# Editing a minibinder against an EthD domain-containing protein

The target is an EthD domain-containing protein from Edwardsiella.

Target sequence: MGEIDPAQPPIRLITLKNNIIPTPAPLPPRLKRVSFIQRRPEMSPERFRHEWWDIHGDYLRRFQGVRGYQQSLILGRSVAGRPCAYDEVAIDGIVELYFDDLAALEADFASEAGQRAQRHAHSFLQAVSTYLVEQERIIP

Starting binder: MRAPRTIDGNRVRAEIADDGGAYIYFPDGEVYKILNPPEDMSDEELLDILAEIARVILREKRRR

This is the structural model for those sequences.
């Protein structure tokens, strides 16, 4: 929708990262669940940070299959190299969850722990855009 | 078909392949595939999303 100068990067986010469950090293699990989240309109940024940054992580610690968990709080945003308003890029946070495979992910979200986490998320989020990203193996 | 999106000084490439698959290529040889590309998203919107996902992955890789 926006009229972006093609000579400039369209969107940049400045983040503060919270590494709640460190991923295994040296090889991360092959399946990553990346979500871009948007707070409900009635939710102040301060209340959002309290619910998500301070509280929500404890819900995910009860998951059985999750192998890594990071939160990135959005501190700043720019479009085409200039700072922009929240309404232009309405993203409040980024969630990264790591799983060995899709079955592990599905089991966690179907569990009681997963349902409790989803209910808590719905209490302060209006939108969650989730992408499942799998590391491919390239064999020469 | 579609011009790929590049990140990190052209070292990272996000593209939509001819089969409709969405991929991100890193200079260390790692490749990631999006398993659930949105059905009603334009290619331009999907490439924007791929670029953001690529930045997320790149930040994680640099932390290692």
């Amino acid at each position: 929708m926006g009229e972006i100068d093609p000579a400039q990067p369209p969107i940049r986010l400045i983040t503060l990262k919270n590494n709640i469950i460190p991923t295994p090293a040296p090889l991360p699990p092959r399946l990553k669940r990346v979500s871009f989240i948007q707070r409900r309109p009635e939710m102040s940024p301060e209340r959002f940070r309290h619910e998500w940054w301070d509280i929500h992580g404890d819900y995910l610690r009860r998951f059985q299959g999750v192998r890594g968990y990071q939160q990135s709080l959005i501190l700043g945003r720019s479009v085409a190299g200039r700072p922009c308003a929240y309404d232009e890029v309405a993203i409040d946070g980024i969630v990264e969850l790591y799983f060995d495979d899709l079955a592990a992910l599905e089991a966690d979200f179907a569990s009681e722990a997963g349902q409790r986490a989803q209910r808590h998320a719905h209490s302060f989020l209006q939108a969650v855009s989730t992408y499942l990203v799998e590391q491919e193996r390239i064999i020469p | 078909m579609r011009a790929p999106r590049t990140i990190d000084g052209n070292r990272v490439r996000a593209e939509i392949a001819d089969d409709g698959g969405a991929y991100i290529y890193f200079p260390d040889g790692e490749v990631y595939k999006i398993l659930n590309p949105p059905e009603d998203m334009s290619d331009e919107e999907l490439l924007d999303i791929l670029a953001e996902i690529a930045r997320v992955i790149l930040r994680e890789k640099r932390r290692r």

All structures and effects on binding described here come from computational prediction, not from laboratory measurement.

## The pairing strand, its loop and the helix

The first variant combines K33Y, E52I and E60K. In the starting design, which serves as the parent, Lys33 on the fourth strand pairs its backbone with target Glu134 and rests against Glu136. On the binder's helix, Glu52 lies against target Ile11 and Phe36, while Glu60 only grazes the surface.

The variant comes out far behind in the prediction. Binder Tyr33 and Ile52 keep the old contacts, but the pose shifts, and Lys60 lies against target Tyr98 and near Lys17. Repulsion between the lysines may contribute, though the edits cannot be separated.

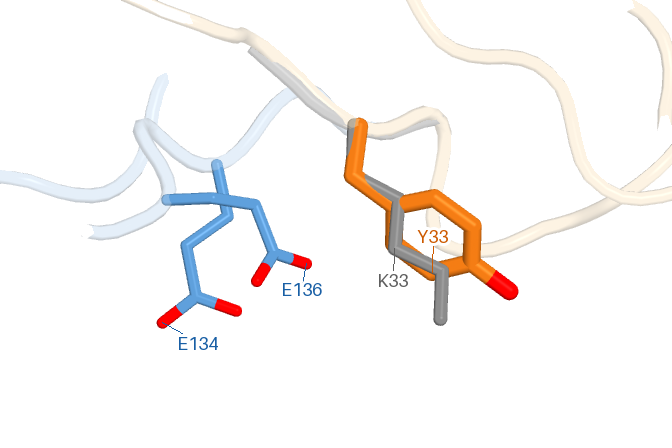
K33Y, with the old side chain in gray, the new one in orange and target Glu134 and Glu136 in blue. Throughout, dashed lines are the polar contacts of just the one model drawn; the discussion ignores those that don't recur across predictions.

K33F puts another ring at the same strand position, alongside N36V in the following loop. Binder Asn36 hydrogen-bonds to the backbone of target Thr130 and Leu132 and leans on Tyr131. This pair falls far behind in the prediction, with no reliable placement on the target. Valine's side chain cannot form hydrogen bonds, a plausible cause, although Phe33 may share the blame.

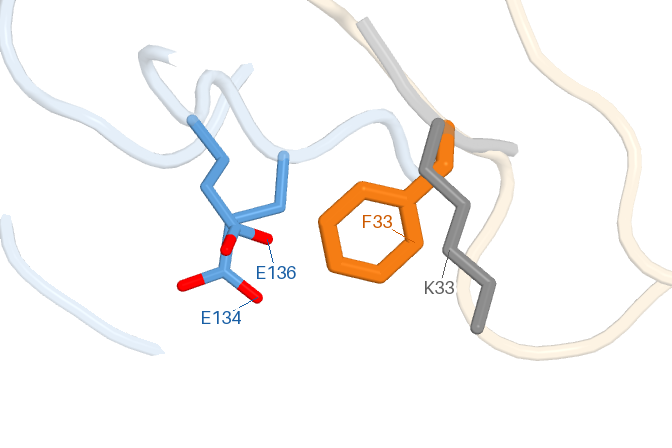
K33F beside target Glu134 and Glu136.

Next come V56K, R63Y and R64L. The parent's Val56 sits against target Ile94 and Glu96, its Arg63 hydrogen-bonds to target Thr23 near Lys17, and its Arg64 touches target Pro28. The prediction puts this variant far behind. Binder Lys56 adds a hydrogen bond to target Ser72, Leu64 keeps the proline contact, and Tyr63 finds no lasting partner. Partly burying a charge at position 56 or losing the threonine bond could outweigh the gain.

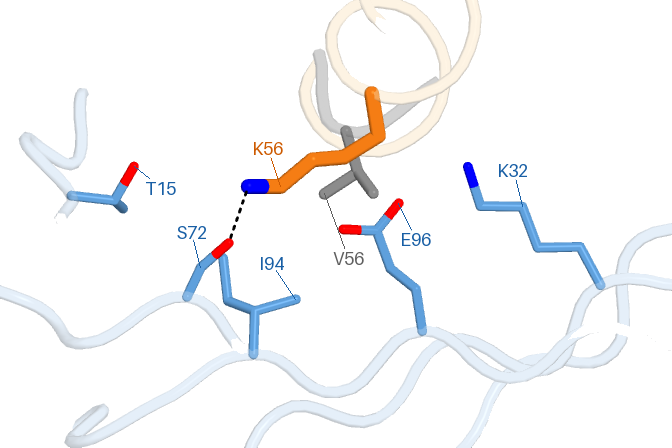
V56K among target Ser72, Ile94 and Glu96.

E30L and Y32L alter the strand, while I57V shortens a helix side chain. Binder Glu30 hydrogen-bonds to target Gln135, Tyr32 covers target Val133 and Gln135, and Ile57 meets target Lys32. The result is far behind in the prediction, and its binding position is uncertain. Leucine cannot supply the glutamate's hydrogen bond, and the other edits remove bulk, so several losses may add up.

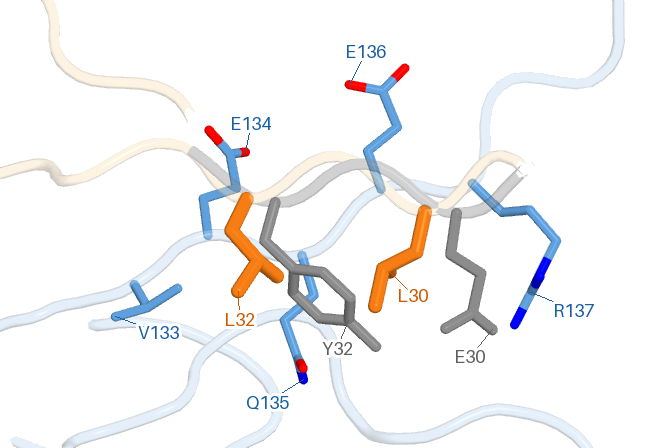
Y32L and E30L opposite the target stretch from Val133 to Arg137.

In the binder's loop, L35R is paired with P38W. Leu35 shares a backbone hydrogen bond with target Leu132 and nestles against it and Glu134, while binder Pro38 touches target Tyr131. This variant lands far behind in the prediction. No dependable complex emerges, perhaps because the loop cannot accommodate larger side chains or needs proline's rigidity.

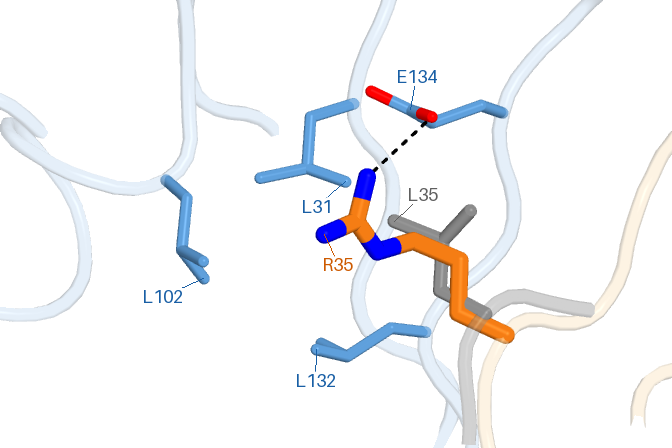
L35R near target Leu31, Leu102, Leu132 and Glu134.

Another variant carries Y32S, I34T and R55W. Binder Tyr32 and Ile34 both contact target Val133, and binder Arg55 sits near the similarly charged target Arg12. It comes out behind in the prediction. The new Ser32 hydrogen-bonds to target Gln135 and Trp55 reaches target Leu13, but Thr34 makes only glancing contact. Uncovering the hydrophobic valine may cost more than the new contacts return.

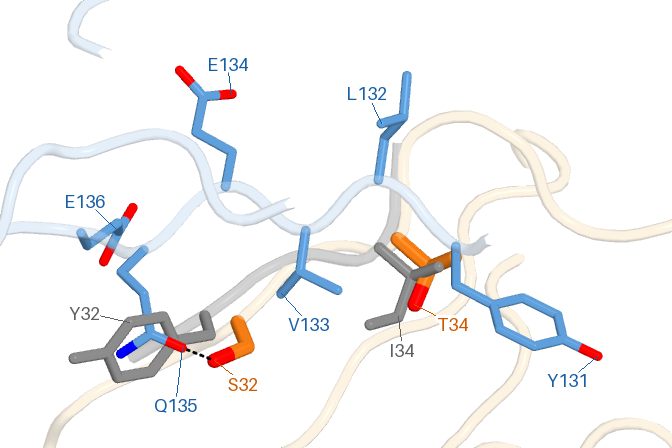
Y32S and I34T across from target Tyr131, Val133 and Gln135.

## The helix near target Phe36

E52M changes only the helix glutamate that lies against target Ile11 and Phe36. It comes out ahead in the prediction and becomes the parent. Met52 keeps both contacts and extends to target Leu13 and Ile91. Elsewhere, binder Ile34 meets target Tyr131, and binder Arg59 hydrogen-bonds to target Thr15.

A flexible, nonpolar side chain probably suits this hydrophobic patch better than a carboxylate, which is costly to remove from water. The earlier isoleucine here was also nonpolar, but it reached no additional residues and came with two other edits.

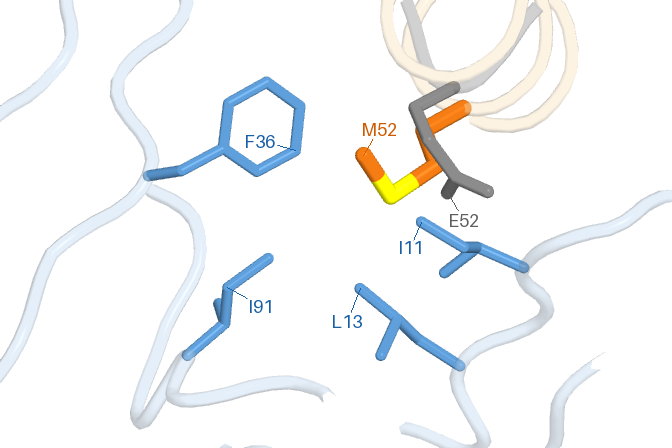
E52M among target Ile11, Leu13, Phe36 and Ile91.

## The edge near the target's N-terminus

On the binder's first strand, T6L replaces a threonine that brushes target Asp5 and Pro6. The prediction has it level with the parent, and it is not kept. Leu6 also just skims the target, so its nonpolar surface probably has little to bury itself against.

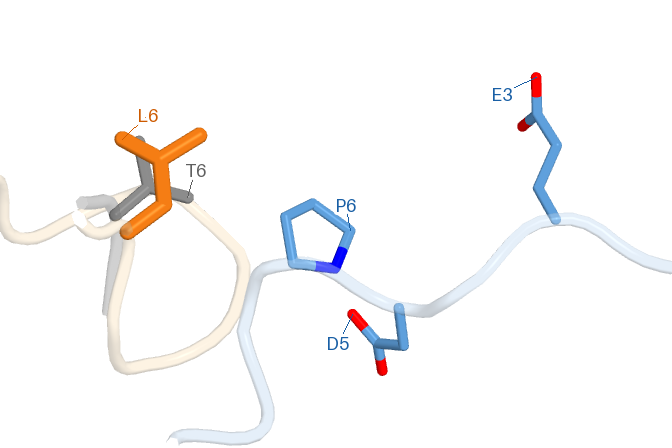
T6L near target Glu3, Asp5 and Pro6.

G9V and N10R change a nearby binder loop, where Gly9 hardly reaches target Asp5 and Asn10 has no consistent partner. The variant finishes about even in the prediction, leaving the parent in place. The pose shifts, but Val9 makes no lasting contact and Arg10 only grazes the target's N-terminal segment, suggesting that this loop contributes little.

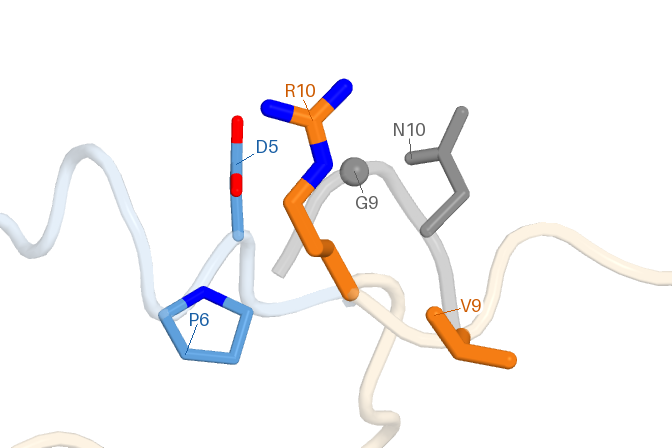
N10R and G9V near target Asp5 and Pro6, with the old binder overlaid on the new pose.

## The helix and loop against the target's strands

I53W enlarges a helix residue that rests on target Phe36 and Tyr131. This single edit drops far behind in the prediction, and the binder has no well-defined placement. The likely reason is steric: a space that fits isoleucine may not admit tryptophan's rigid double ring.

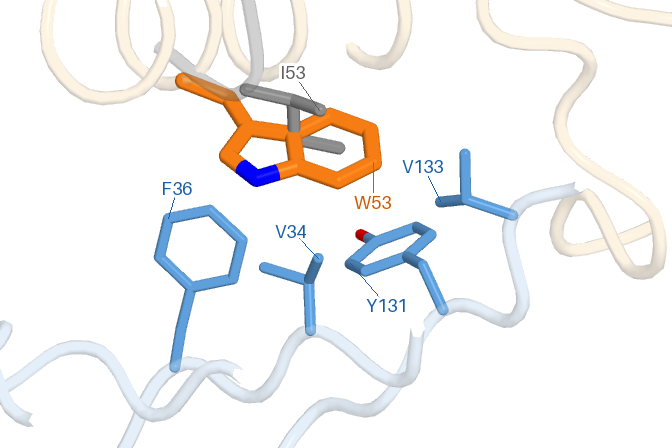
I53W amid target Val34, Phe36, Tyr131 and Val133.

L35N exchanges the loop leucine on target Leu132 and Glu134 for a polar residue of similar size. In the prediction it ends up far behind. Asn35 retains the backbone bond and even hydrogen-bonds to target Glu134, but the pose shifts and binder Ile57 leaves target Lys32. Leucine's nonpolar fit appears to be worth more than an added hydrogen bond, for which water competes.

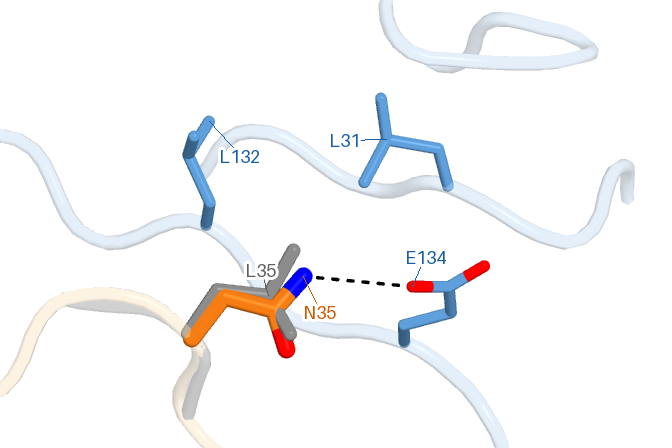
L35N beside target Leu31, Leu132 and Glu134.

L35W, N36I and I57Q together replace the two loop residues that grip target Leu132 and the helix residue on target Lys32. The combination comes out far behind in the prediction, without a trustworthy pose. As with valine earlier, isoleucine at position 36 gives up side-chain hydrogen bonding, though tryptophan's bulk or glutamine's polarity could also matter.

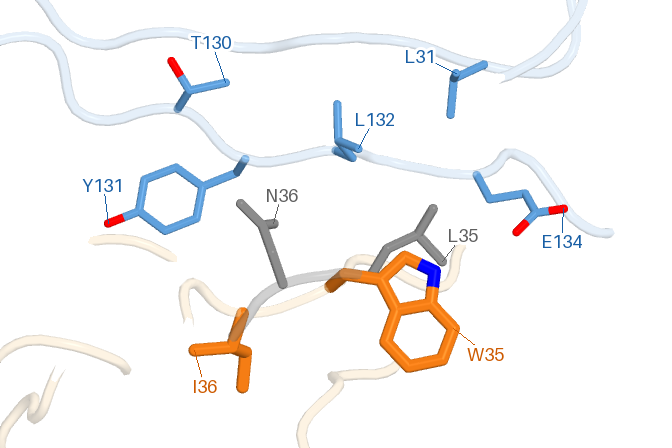
L35W and N36I by target Thr130, Tyr131, Leu132 and Glu134.

By itself, I57M swaps the branched side chain touching target Lys32 for a longer, unbranched one. The prediction places it behind the parent. Met57 settles on target Val133 instead, and binder Glu60 gains a salt bridge with target Lys17, while binder Asn36 loses its packing against target Tyr131. Isoleucine's shape may seat the helix and loop better, so hydrophobicity alone seems insufficient here.

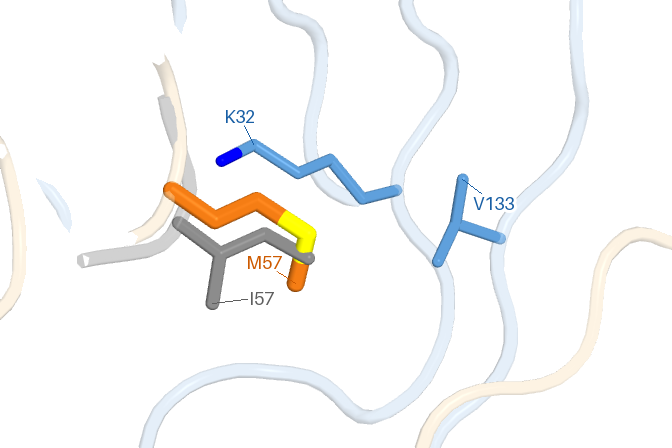
I57M with target Lys32 and Val133.

L35R now appears with M41R and E60K. In the parent, Leu35 contacts target Leu132 and Glu134, Met41 brushes target Tyr131, and Glu60 rests on target Pro28. This variant trails far behind in the prediction. Arg35 forms a salt bridge with target Glu134 but no longer packs against Leu132, and binder Arg41 and Lys60 make only faint contact. This fits a preference for leucine at position 35, though Lys60, also present in the first variant, may add to the loss.

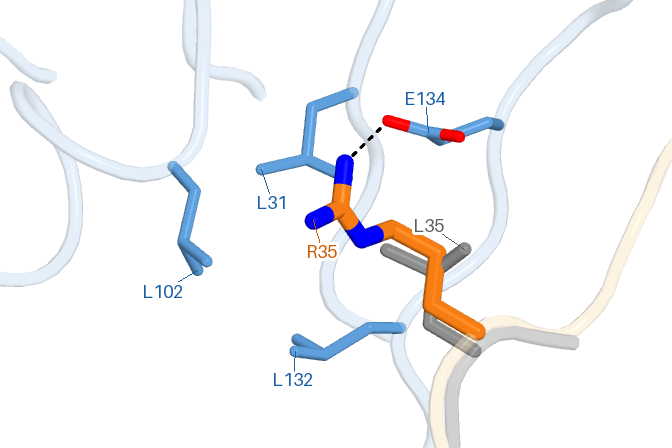
L35R with target Leu132 and Glu134, alongside Leu31 and Leu102.

The next variant joins T6L, at the fringe near target Asp5 and Pro6, to V56L, where the valine lies against target Ile94 and Glu96. It moves ahead in the prediction, and both edits pass into the parent. Leu56 keeps the same partners and Leu6 has no stable one. Binder Arg5 gains contact with target Gln8 and binder Arg59 bonds to target Ser72, while some packing elsewhere lapses, including that of binder Ile57 on target Lys32.

Since T6L alone made no clear difference, V56L is the likelier source. Leucine may fill the space more fully than valine, without the charge that lysine brought.

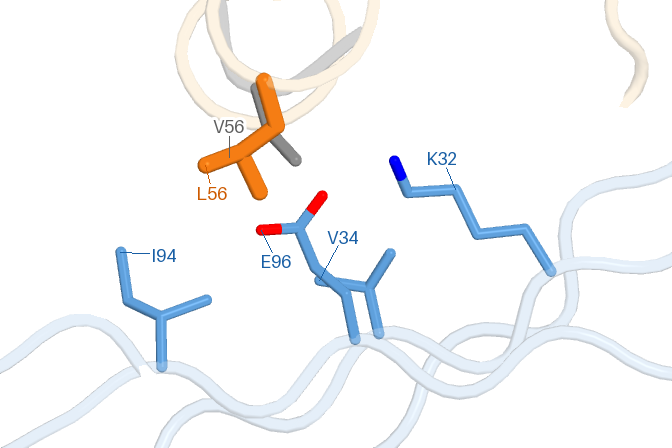
V56L among target Lys32, Val34, Ile94 and Glu96.

## The rim of the interface

P4Q, P27A and I49V arrive together. Neither binder proline has a regular target contact, while Ile49 on the helix touches target Tyr131. The variant comes out ahead in the prediction, and all three edits are carried forward. Val49 stays on the tyrosine, and binder Ile34 regains a contact there that lapsed in the previous variant. Binder Gln4 and Ala27 remain unengaged. The contacts do not clearly explain the gain, which could involve the binder's own fold.

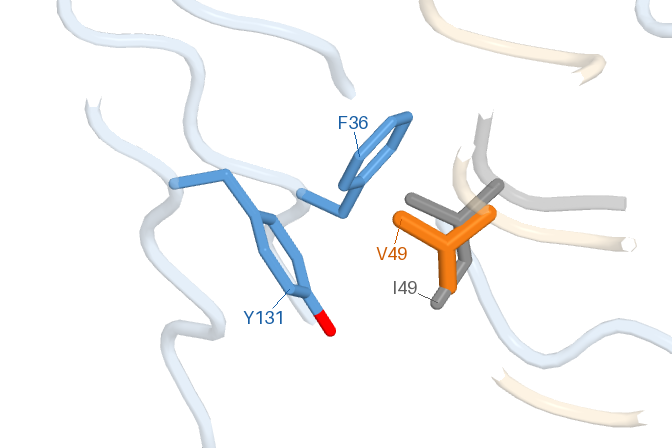
I49V beside target Phe36 and Tyr131.

R5Y replaces an arginine that just reaches target Pro10, and V49I restores the isoleucine against target Tyr131. The prediction leaves this pair roughly level, so the parent stands. Binder Tyr5 and Ile7 now lie on target Pro9, and binder Gln4 forms a backbone bond with target Ala7. These contacts with a possibly flexible segment may be worth little, or the two edits may offset each other.

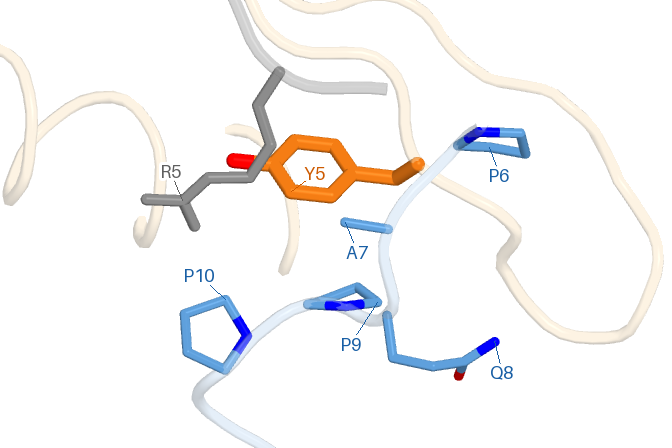
R5Y along target Pro6 to Pro10, with the old binder overlaid on the new pose.

R55Q removes the binder's positive charge next to target Arg12. It comes out neither ahead nor behind in the prediction and is not adopted. Gln55 holds no persistent contact, and the apparent repulsion was probably mild, perhaps because water screens it.

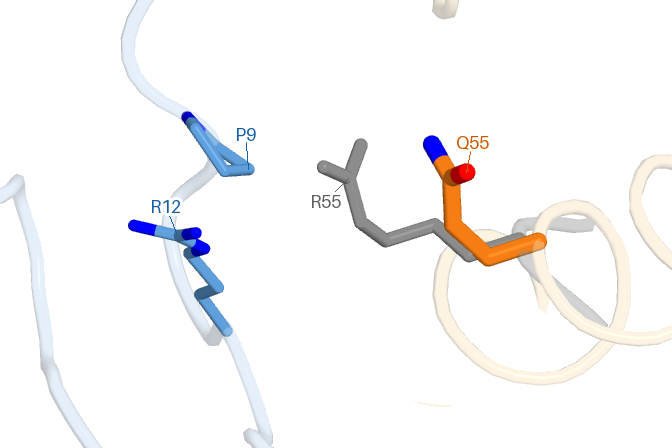
R55Q near target Pro9 and Arg12.

## The whole interface

The best design carries P4Q, T6L, P27A, I49V, E52M and V56L. It comes out far ahead of the start in the prediction, with a confidently modelled interface.

Final binder: MRAQRLIDGNRVRAEIADDGGAYIYFADGEVYKILNPPEDMSDEELLDVLAMIARLILREKRRR

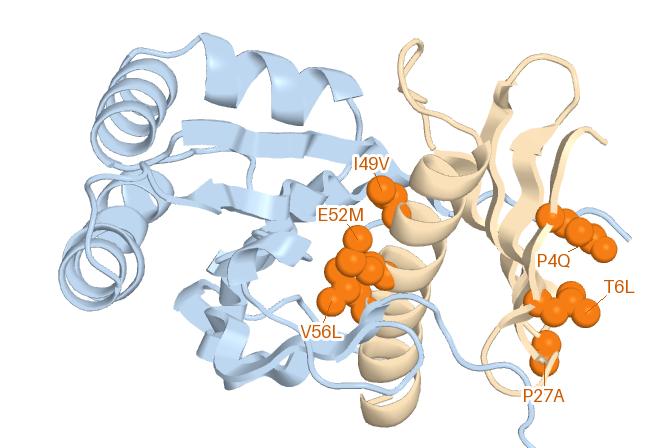
The final complex, with the target in pale blue, the binder in pale orange and side chains that differ from the start as orange spheres.

The predictions favor a binder whose Val31, Lys33 and Leu35 pair through their backbones with target Glu136, Glu134 and Leu132. Leucine is the preferred side chain at position 35. With less certainty, because these edits came in groups, they favor keeping binder Tyr32 and Ile34 over target Val133, along with the hydrogen bonds of binder Glu30 and Asn36.

On the binder's helix, they favor nonpolar side chains of matching size and shape: methionine at 52 against target Phe36 and Ile91, isoleucine at 53 against target Phe36 and Tyr131, isoleucine at 57, and probably leucine at 56 against target Ile94 and Glu96. Position 49 appears to accept valine or isoleucine.

They argue against a large ring at binder position 53, polar replacements at 35 and, more tentatively, rings at 33 or lysine at 56 or 60. Extra contacts with the target's N-terminus bring no clear predicted benefit, and a new hydrogen bond or salt bridge is a poor trade here when it costs well-fitted nonpolar packing.